# Side-chain swaps in a minibinder against a DUF1854 protein

The target was a DUF1854 domain-containing protein from a Gammaproteobacteria bacterium. Its binding site combined strands, loops and helices near the C-terminus.

Target sequence: MTAANEDEANPAALAANAEPSSLHVFRAPPWQTRLTVDGVVSFLVARPVRAAPLTDPDRYISFLDARNEEICMVNDLAELDDESREVVEADLAAHYLTATILSIDSARNEFGTSYWDVQTDRGSRDFVVQNAAENARWLGPNRLLLLDVDGNRFEVPAIDRLDKRSIGLLRRVL

Starting minibinder: SLNGPVTPAQKEIFQLQKDFRLKQKGLDPDMSDKDFVKYIIKYMKENQPEFTEKDELMYKRFVQ

Co-folded model of the target and the binder:
């Protein structure tokens, strides 16, 4: 409940408690994901996001409207029909695609929080990592995954192939 | 790669990870490389779904 005038039949209120079986998620046109509830209400923009991206990435999927407000949430993607699930999985994969760190421009640590400026295969990024014990994850002896405070993923696939300056910065922060 | 001797850069990164993990887990900072590799392979197989057979083979190179 936001304001008294919003108690009227707004689209989000009609969708908030929809059963997952009544949801149809689809693309029309191919670059735009939409959501329909059982023929009752339709949303021109429905952007799936993970509500628990660091702890439970495959559960609790929220759908955001054009204003980034929650339309509804499903507890498990398996509850959606096959066509809807495929669209949602593709949109989530595109949104949470891991960026590959190519070099580190700066990195510093202040009281357990680290601040990173990097070049990636998806362009320049700056981000914040808290709780390095949990969010600086070694995927192997030469592979490092950094998870930022928003759940974005940044991977160094071969640390030994980074330039010496980047390795030095990484060494000082970890 | 998996072929040839461990390079100095690879050894430096291995020691960085070892130091990080020993501190993270409160383990003996003087743990041998052999004991660490045995520990970390078991840990990674149990806790890291993205851990691969190639990663395991690479860890084993540090103690051959």
């Amino acid at each position: 409940m936001t304001a008294a005038n919003e108690d009227e039949a707004n689209p989000a209120a009609l969708a908030a408690n929809a059963e997952p079986s009544s949801l149809h998620v689809f693309r029309a046109p191919p670059w735009q994901t939409r959501l329909t509830v059982d023929g009752v209400v339709s949303f021109l923009v429905a952007r799936p996001v993970r509500a628990a991206p660091l702890t439970d990435p495959d559960r609790y999927i929220s759908f955001l409207d054009a204003r980034n407000e929650e339309i509804c949430m499903v507890n498990d993607l398996a509850e959606l029909d096959d066509e809807s699930r495929e669209v949602v999985e593709a949109d989530l994969a595109a949104h949470y695609l891991t960026a590959t760190i190519l070099s580190i421009d700066s990195a510093r640590n202040e009281f357990g929080t680290s601040y990173w400026d990097v070049q990636t295969d998806r362009g320049s990024r700056d981000f914040v990592v808290q709780n390095a014990a949990e969010n600086a994850r070694w995927l192997g002896p030469n592979r490092l995954l950094l998870l930022d405070v928003d759940g974005n993923r940044f991977e160094v696939p071969a640390i030994d192939r980074l330039d010496k300056r980047s390795i030095g910065l990484l060494r000082r922060v970890l | 790669s998996l072929n040839g001797p461990v390079t100095p850069a690879q050894k430096e990164i291995f020691q960085l990870q070892k130091d990080f993990r020993l501190k993270q887990k409160g383990l003996d900072p003087d743990m041998s490389d052999k004991d660490f590799v045995k520990y970390i392979i078991k840990y990674m197989k149990e806790n890291q779904p993205e851990f691969t057979e190639k990663d395991e083979l690479m860890y084993k190179r540090f103690v051959q």

The binder's first helix lay across target Trp138, Ile159 and Asp160, while its other helices and a loop met Leu139, Pro141 and Arg143. Throughout, residues numbered up to 64 belong to the binder and those above 130 to the target. All structures and binding effects were computed, not measured. Each mutant was built on the best design so far, called the baseline, and compared with it.

## Q17R/M44F

Binder Gln17 rested on target Trp138 and hydrogen-bonded to the Gly140 backbone, while Met44 touched Leu139. Q17R/M44F produced far looser predicted binding than the starting design. No reliable pose emerged, so neither larger side chain could be singled out.

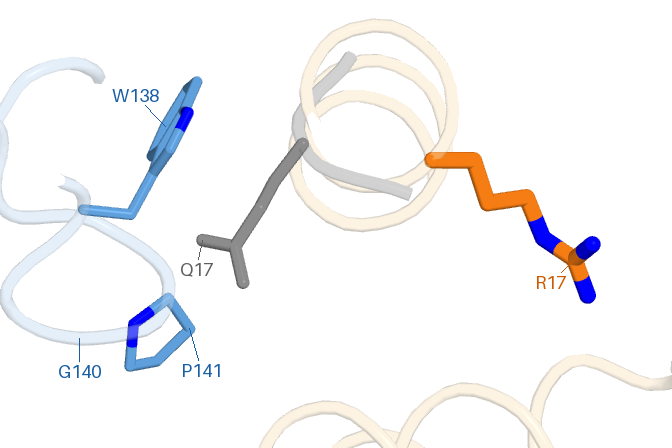
Q17R laid onto the baseline pose near Trp138, Gly140 and Pro141, with the old side chain gray, the new one orange and target residues blue. Throughout, dashed lines are the polar contacts of just the one model drawn; some don't hold up in repeat predictions, and the text doesn't count them.

## I13M/M44H

Ile13 packed against target Ile159 and Asp160, and Met44 against Leu139. The I13M/M44H mutant was predicted to be a much weaker binder. Its placement was uncertain. Losing a branched side chain or adding a polar ring may have disturbed the packing.

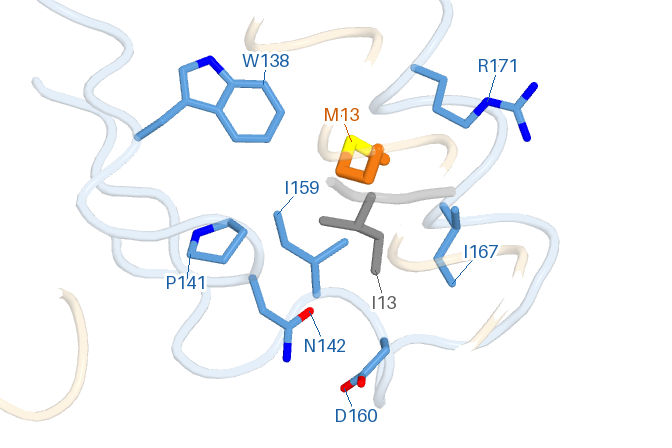
I13M beside target Trp138, Ile159 and Asp160.

## Q10N/Q24H

Gln10 hydrogen-bonded to target Asp160, and Gln24 to the Ala133 backbone. Predicted affinity for Q10N/Q24H fell steeply. The mutant had no dependable pose; both swaps may have left hydrogen-bonding groups out of reach of their partners.

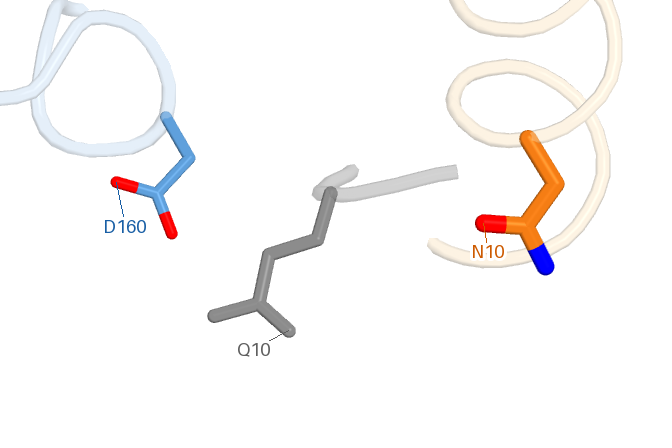
Q10N laid onto the baseline pose beside target Asp160.

## E12W/F20Y

Glu12 grazed target Arg171, whereas Phe20 sat against Ala136, Trp138 and Leu174. E12W/F20Y made for a far worse binder in the model. No convincing complex formed. A hydroxyl might suit that nonpolar patch poorly, though the bulky tryptophan was also suspect.

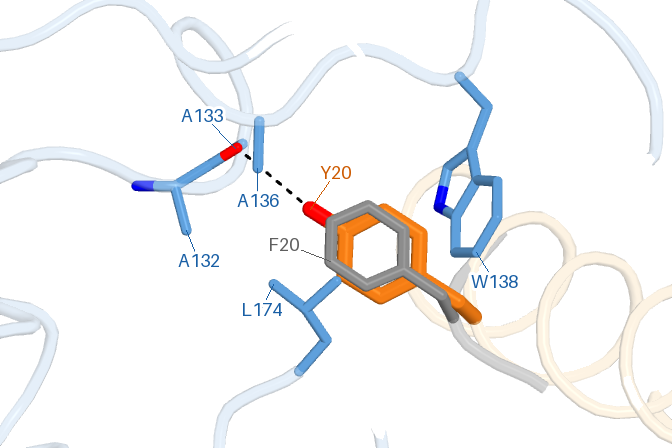
F20Y among target Ala132, Ala136, Trp138 and Leu174.

## Q17I/E50F

Gln17 contacted target Trp138 and Gly140, and Glu50 lay on Leu139 while pairing with Arg153. The computed effect of Q17I/E50F was strongly unfavorable. Neither new side chain could keep its predecessor's polar bond, but without a trustworthy pose the cause remained open.

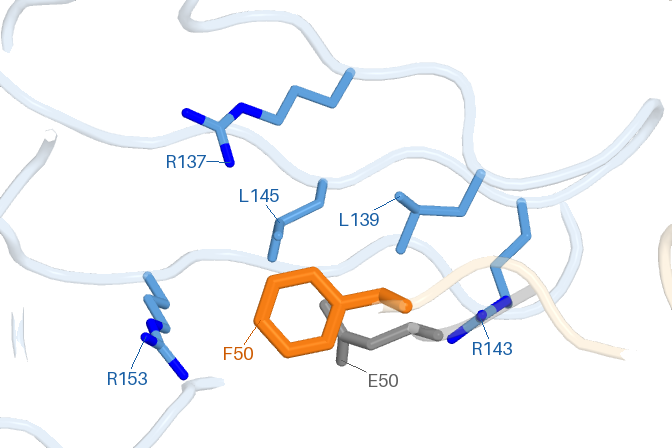
E50F near target Leu139, Arg143 and Arg153.

## E12Y/D55Q

Glu12 lay at the edge of target Arg171; Asp55 touched Gly140 and Pro141 and formed a salt bridge with Arg143. The predicted outcome of E12Y/D55Q was a large loss. The binder could not be placed reliably, perhaps because two negative charges had been removed near arginines.

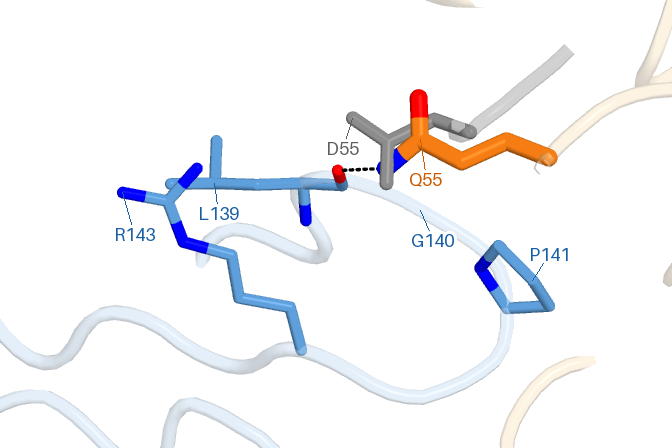
D55Q near target Gly140, Pro141 and Arg143.

## Q48E/E50L

Loop residues Gln48 and Glu50 both packed against target Leu139, and Glu50 also paired with Arg153. Q48E/E50L produced much tighter predicted binding and became the baseline. Both new residues kept the Leu139 contact, and Leu50 made a backbone hydrogen bond to Arg143. Gln17 lost its bond to Gly140 but, along with Phe62, reached Pro141. The gain may have reflected a better-seated loop, with neither swap isolated.

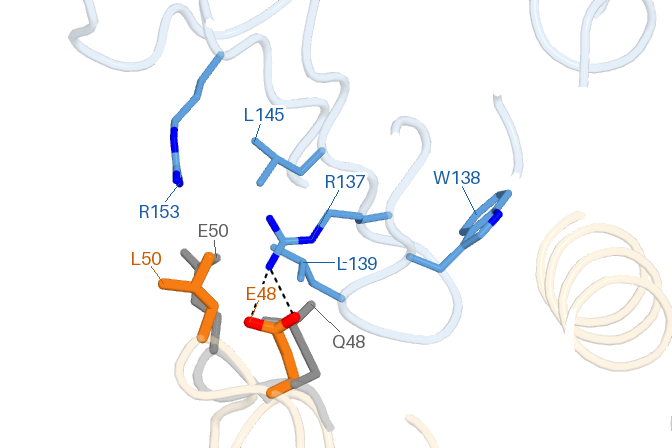
Q48E and E50L near target Arg137, Leu139 and Arg153.

## I13V/M58Y

Ile13 now touched target Trp138, Asn142, Ile159 and Asp160, and Met58 lay on Pro141. The I13V/M58Y mutant was a stronger predicted binder and replaced the baseline. Val13 kept only Ile159 and Asp160, but Ala9, Glu12 and Leu16 gained contacts with Asp160, Ile167 and Leu170, respectively. The smaller valine may have let the helix settle, while Tyr58 offered Pro141 an aromatic face, a common partner for proline.

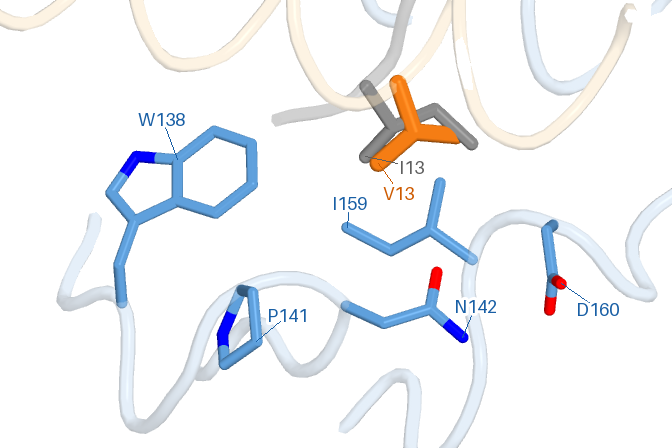
I13V beside target Trp138, Asn142, Ile159 and Asp160.

## E48N/Y58M

In this baseline, Glu48 formed a salt bridge with target Arg137, and Tyr58 covered Pro141. Predicted affinity for E48N/Y58M dropped sharply. Asn48 hydrogen-bonded to the Leu139 backbone instead, and Met58 still touched Pro141. The charge pair, the aromatic ring or both had probably been valuable.

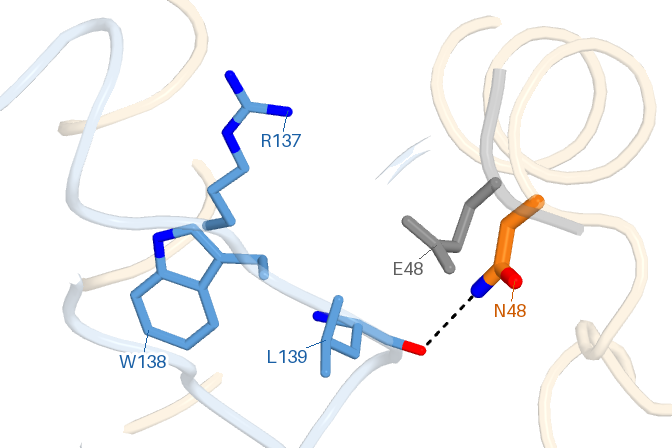
E48N near target Arg137, Trp138 and Leu139.

## R21Y/L50E

Arg21 only brushed target Trp138, and Leu50 only brushed Arg143. R21Y/L50E made for a better modelled binder and was carried forward. Tyr21 packed against Trp138, as did Met44, and the restored Glu50 formed a salt bridge with Arg143. Two marginal contacts had become well-matched ones, which apparently outweighed Gln24's lost hydrogen bond to Ala133.

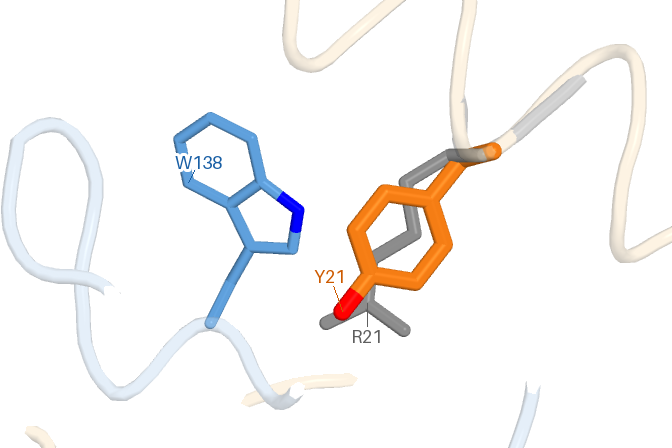
R21Y beside target Trp138.

## A9E/E12I

Ala9 touched target Asp160, while Glu12 packed against Ile167 and formed a salt bridge with Arg171. A9E/E12I had essentially no predicted effect, and the baseline was kept. Glu9 still touched Asp160, and Ile12 retained only packing on Arg171. That salt bridge seemed dispensable, unless the swaps offset each other.

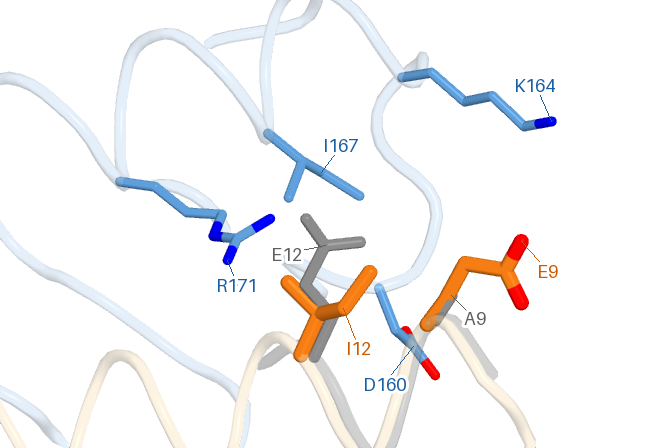
A9E and E12I near target Asp160, Ile167 and Arg171.

## V13A/E50D

Val13 lay against target Ile159 and Asp160, and Glu50 paired with Arg143. The computed outcome of V13A/E50D was a loss. Ala13 kept both neighbors, though with less surface to offer. Asp50 held no stable target contact, suggesting that the charge needed glutamate's longer reach.

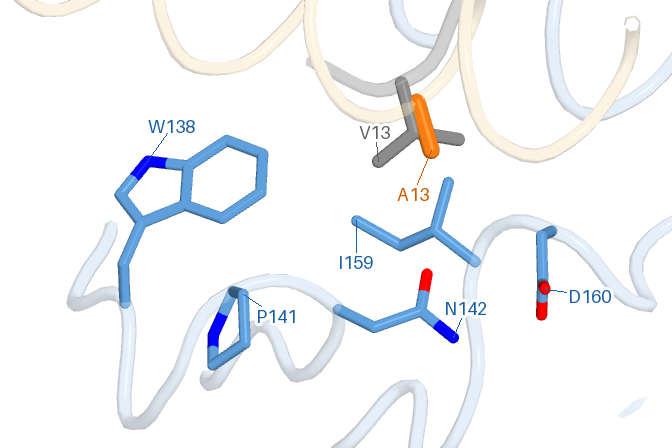
V13A near target Ile159 and Asp160.

## Q10T/L16N

Gln10 hydrogen-bonded to target Asp160, and Leu16 nestled among Trp138, Leu170 and Arg171. Q10T/L16N produced far looser predicted binding. No credible pose was found. Threonine may have been too short, and asparagine too polar for leucine's largely hydrophobic surroundings.

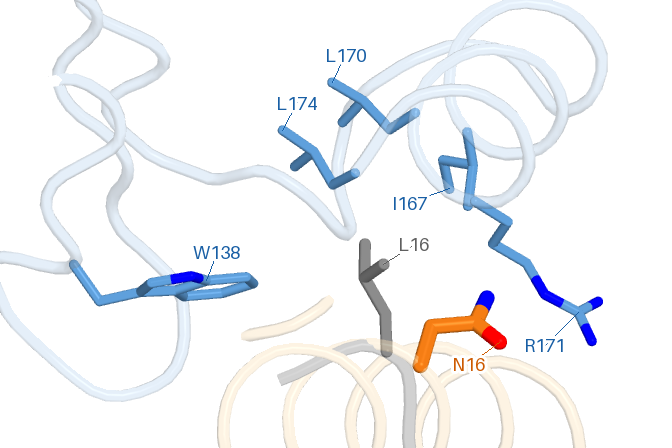
L16N laid onto the baseline pose among target Trp138, Leu170 and Arg171.

## E12Y/F20S

Glu12 contacted target Ile167 and Arg171, and Phe20 covered Ala132, Ala136, Trp138 and Leu174. The E12Y/F20S mutant was a much weaker binder in the model. Tyr12 kept only Ile167, and Ser20 scarcely reached Trp138 and Leu174. The binder shifted, breaking the Gln10–Asp160 and Glu50–Arg143 bonds. Uncovering the nonpolar patch was a plausible cause, although Tyr12 may have contributed.

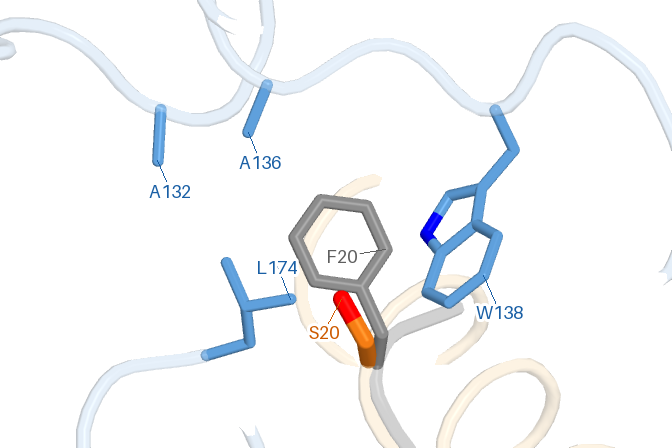
F20S among target Ala132, Ala136, Trp138 and Leu174.

## Q17G/F51Y

Gln17 packed against target Trp138, while Phe51 skimmed Leu139 and Pro141. Predicted affinity for Q17G/F51Y went down. Gly17 hardly met Trp138, and Tyr51 remained peripheral. Despite new contacts elsewhere, Glu12 and Leu16 lost packing on the target's Ile167–Arg171 helix. Glycine may have left a gap and loosened the binder's helix.

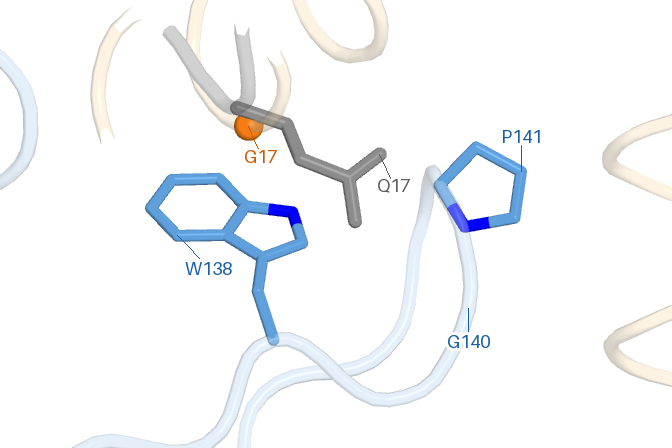
Q17G near target Trp138, Gly140 and Pro141.

## V13N/D55M

Val13 touched target Ile159 and Asp160, and Asp55 touched Pro141. V13N/D55M made for a far worse predicted binder. Its pose was unresolved. A polar amide against Ile159 might have been costly, but the methionine could not be excluded.

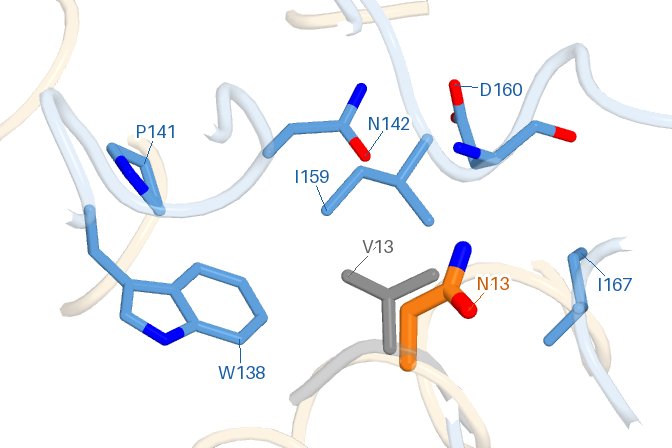
V13N laid onto the baseline pose near target Ile159 and Asp160.

## Q17F/Y59F

Gln17 rested on target Trp138, and Tyr59 on Pro141. The modelled effect of Q17F/Y59F was unfavorable. Phe17 reached both Trp138 and Pro141, and Phe59 stayed on Pro141, but Phe20 lost Ala132 and Met44 lost Trp138. The new ring may have displaced its neighbors, though the contacts did not clearly explain the decline.

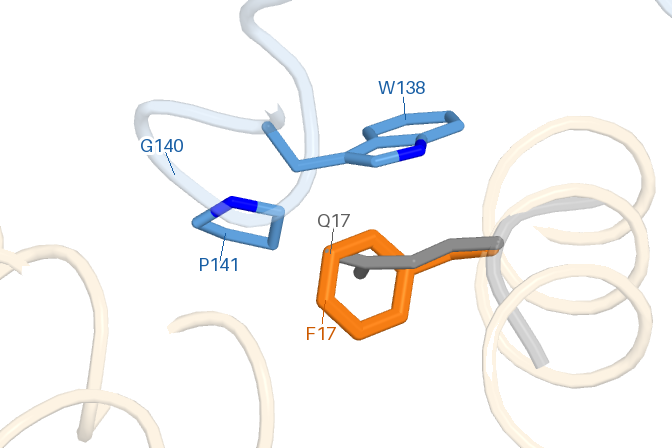
Q17F near target Trp138, Gly140 and Pro141.

## L16Q/K23N

Leu16 packed against target Trp138, Leu170 and Arg171, whereas Lys23 just reached Leu174. The predicted outcome of L16Q/K23N was a large loss. As with the Asn16 mutant, no reliable pose emerged, again suggesting that this position needed a nonpolar side chain.

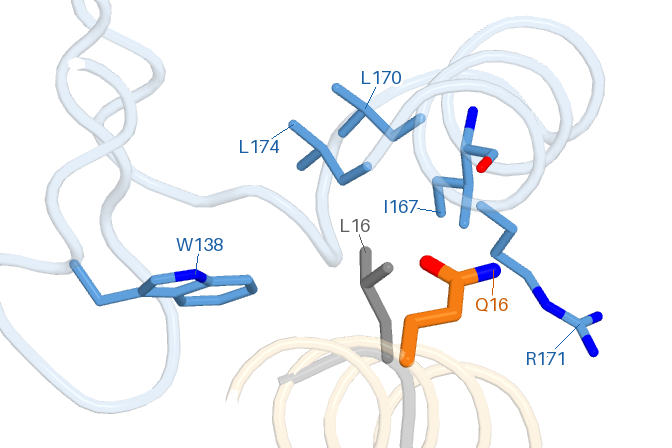
L16Q laid onto the baseline pose among target Trp138, Leu170 and Arg171.

## The final design

The best design was the baseline established by R21Y/L50E. It differed from the start by I13V/R21Y/Q48E/M58Y, position 50 having returned to glutamate. It was predicted to bind far better than the starting design, with a confidently modelled interface.

Final sequence: SLNGPVTPAQKEVFQLQKDFYLKQKGLDPDMSDKDFVKYIIKYMKENEPEFTEKDELYYKRFVQ

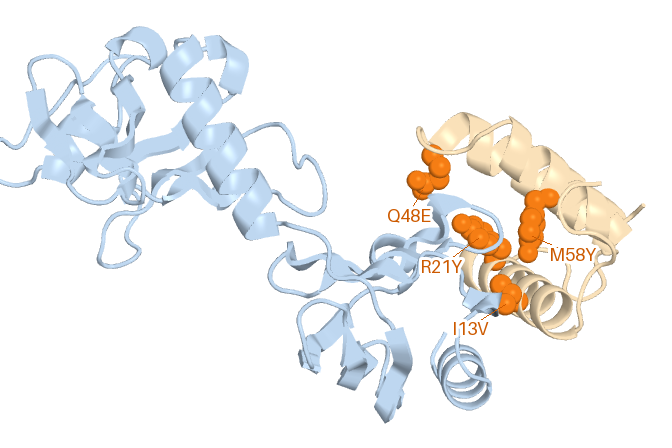
The final complex, with the target pale blue, the binder pale orange and side chains that differ from the start as orange spheres.

## What this target wants from a binder

The predictions favored largely hydrophobic cover around target Trp138, supplied by binder Leu16, Phe20, Tyr21 and Met44, together with Gln17. Leu16 extended that cover to Leu170, and Phe20 to Ala132, Ala136 and Leu174. A small branched residue at position 13 suited Ile159, and tyrosines at 58 and 59, alongside Asp55, suited Pro141.

Around this core, the models favored polar side chains with enough reach: Gln10 for target Asp160, Glu48 for Arg137 and Glu50 for Arg143. Position 50 also accepted leucine, and positions 9 and 12 tolerated the A9E/E12I pair.

The predictions argued against polar residues at 13, 16 or 20, shorter side chains at 10, aspartate at 50 and aromatic rings at 12. Every mutant that replaced Gln17, Met44 or Asp55 also fared worse. Because all swaps came in pairs, these preferences remained inferences, best supported where different mutants agreed.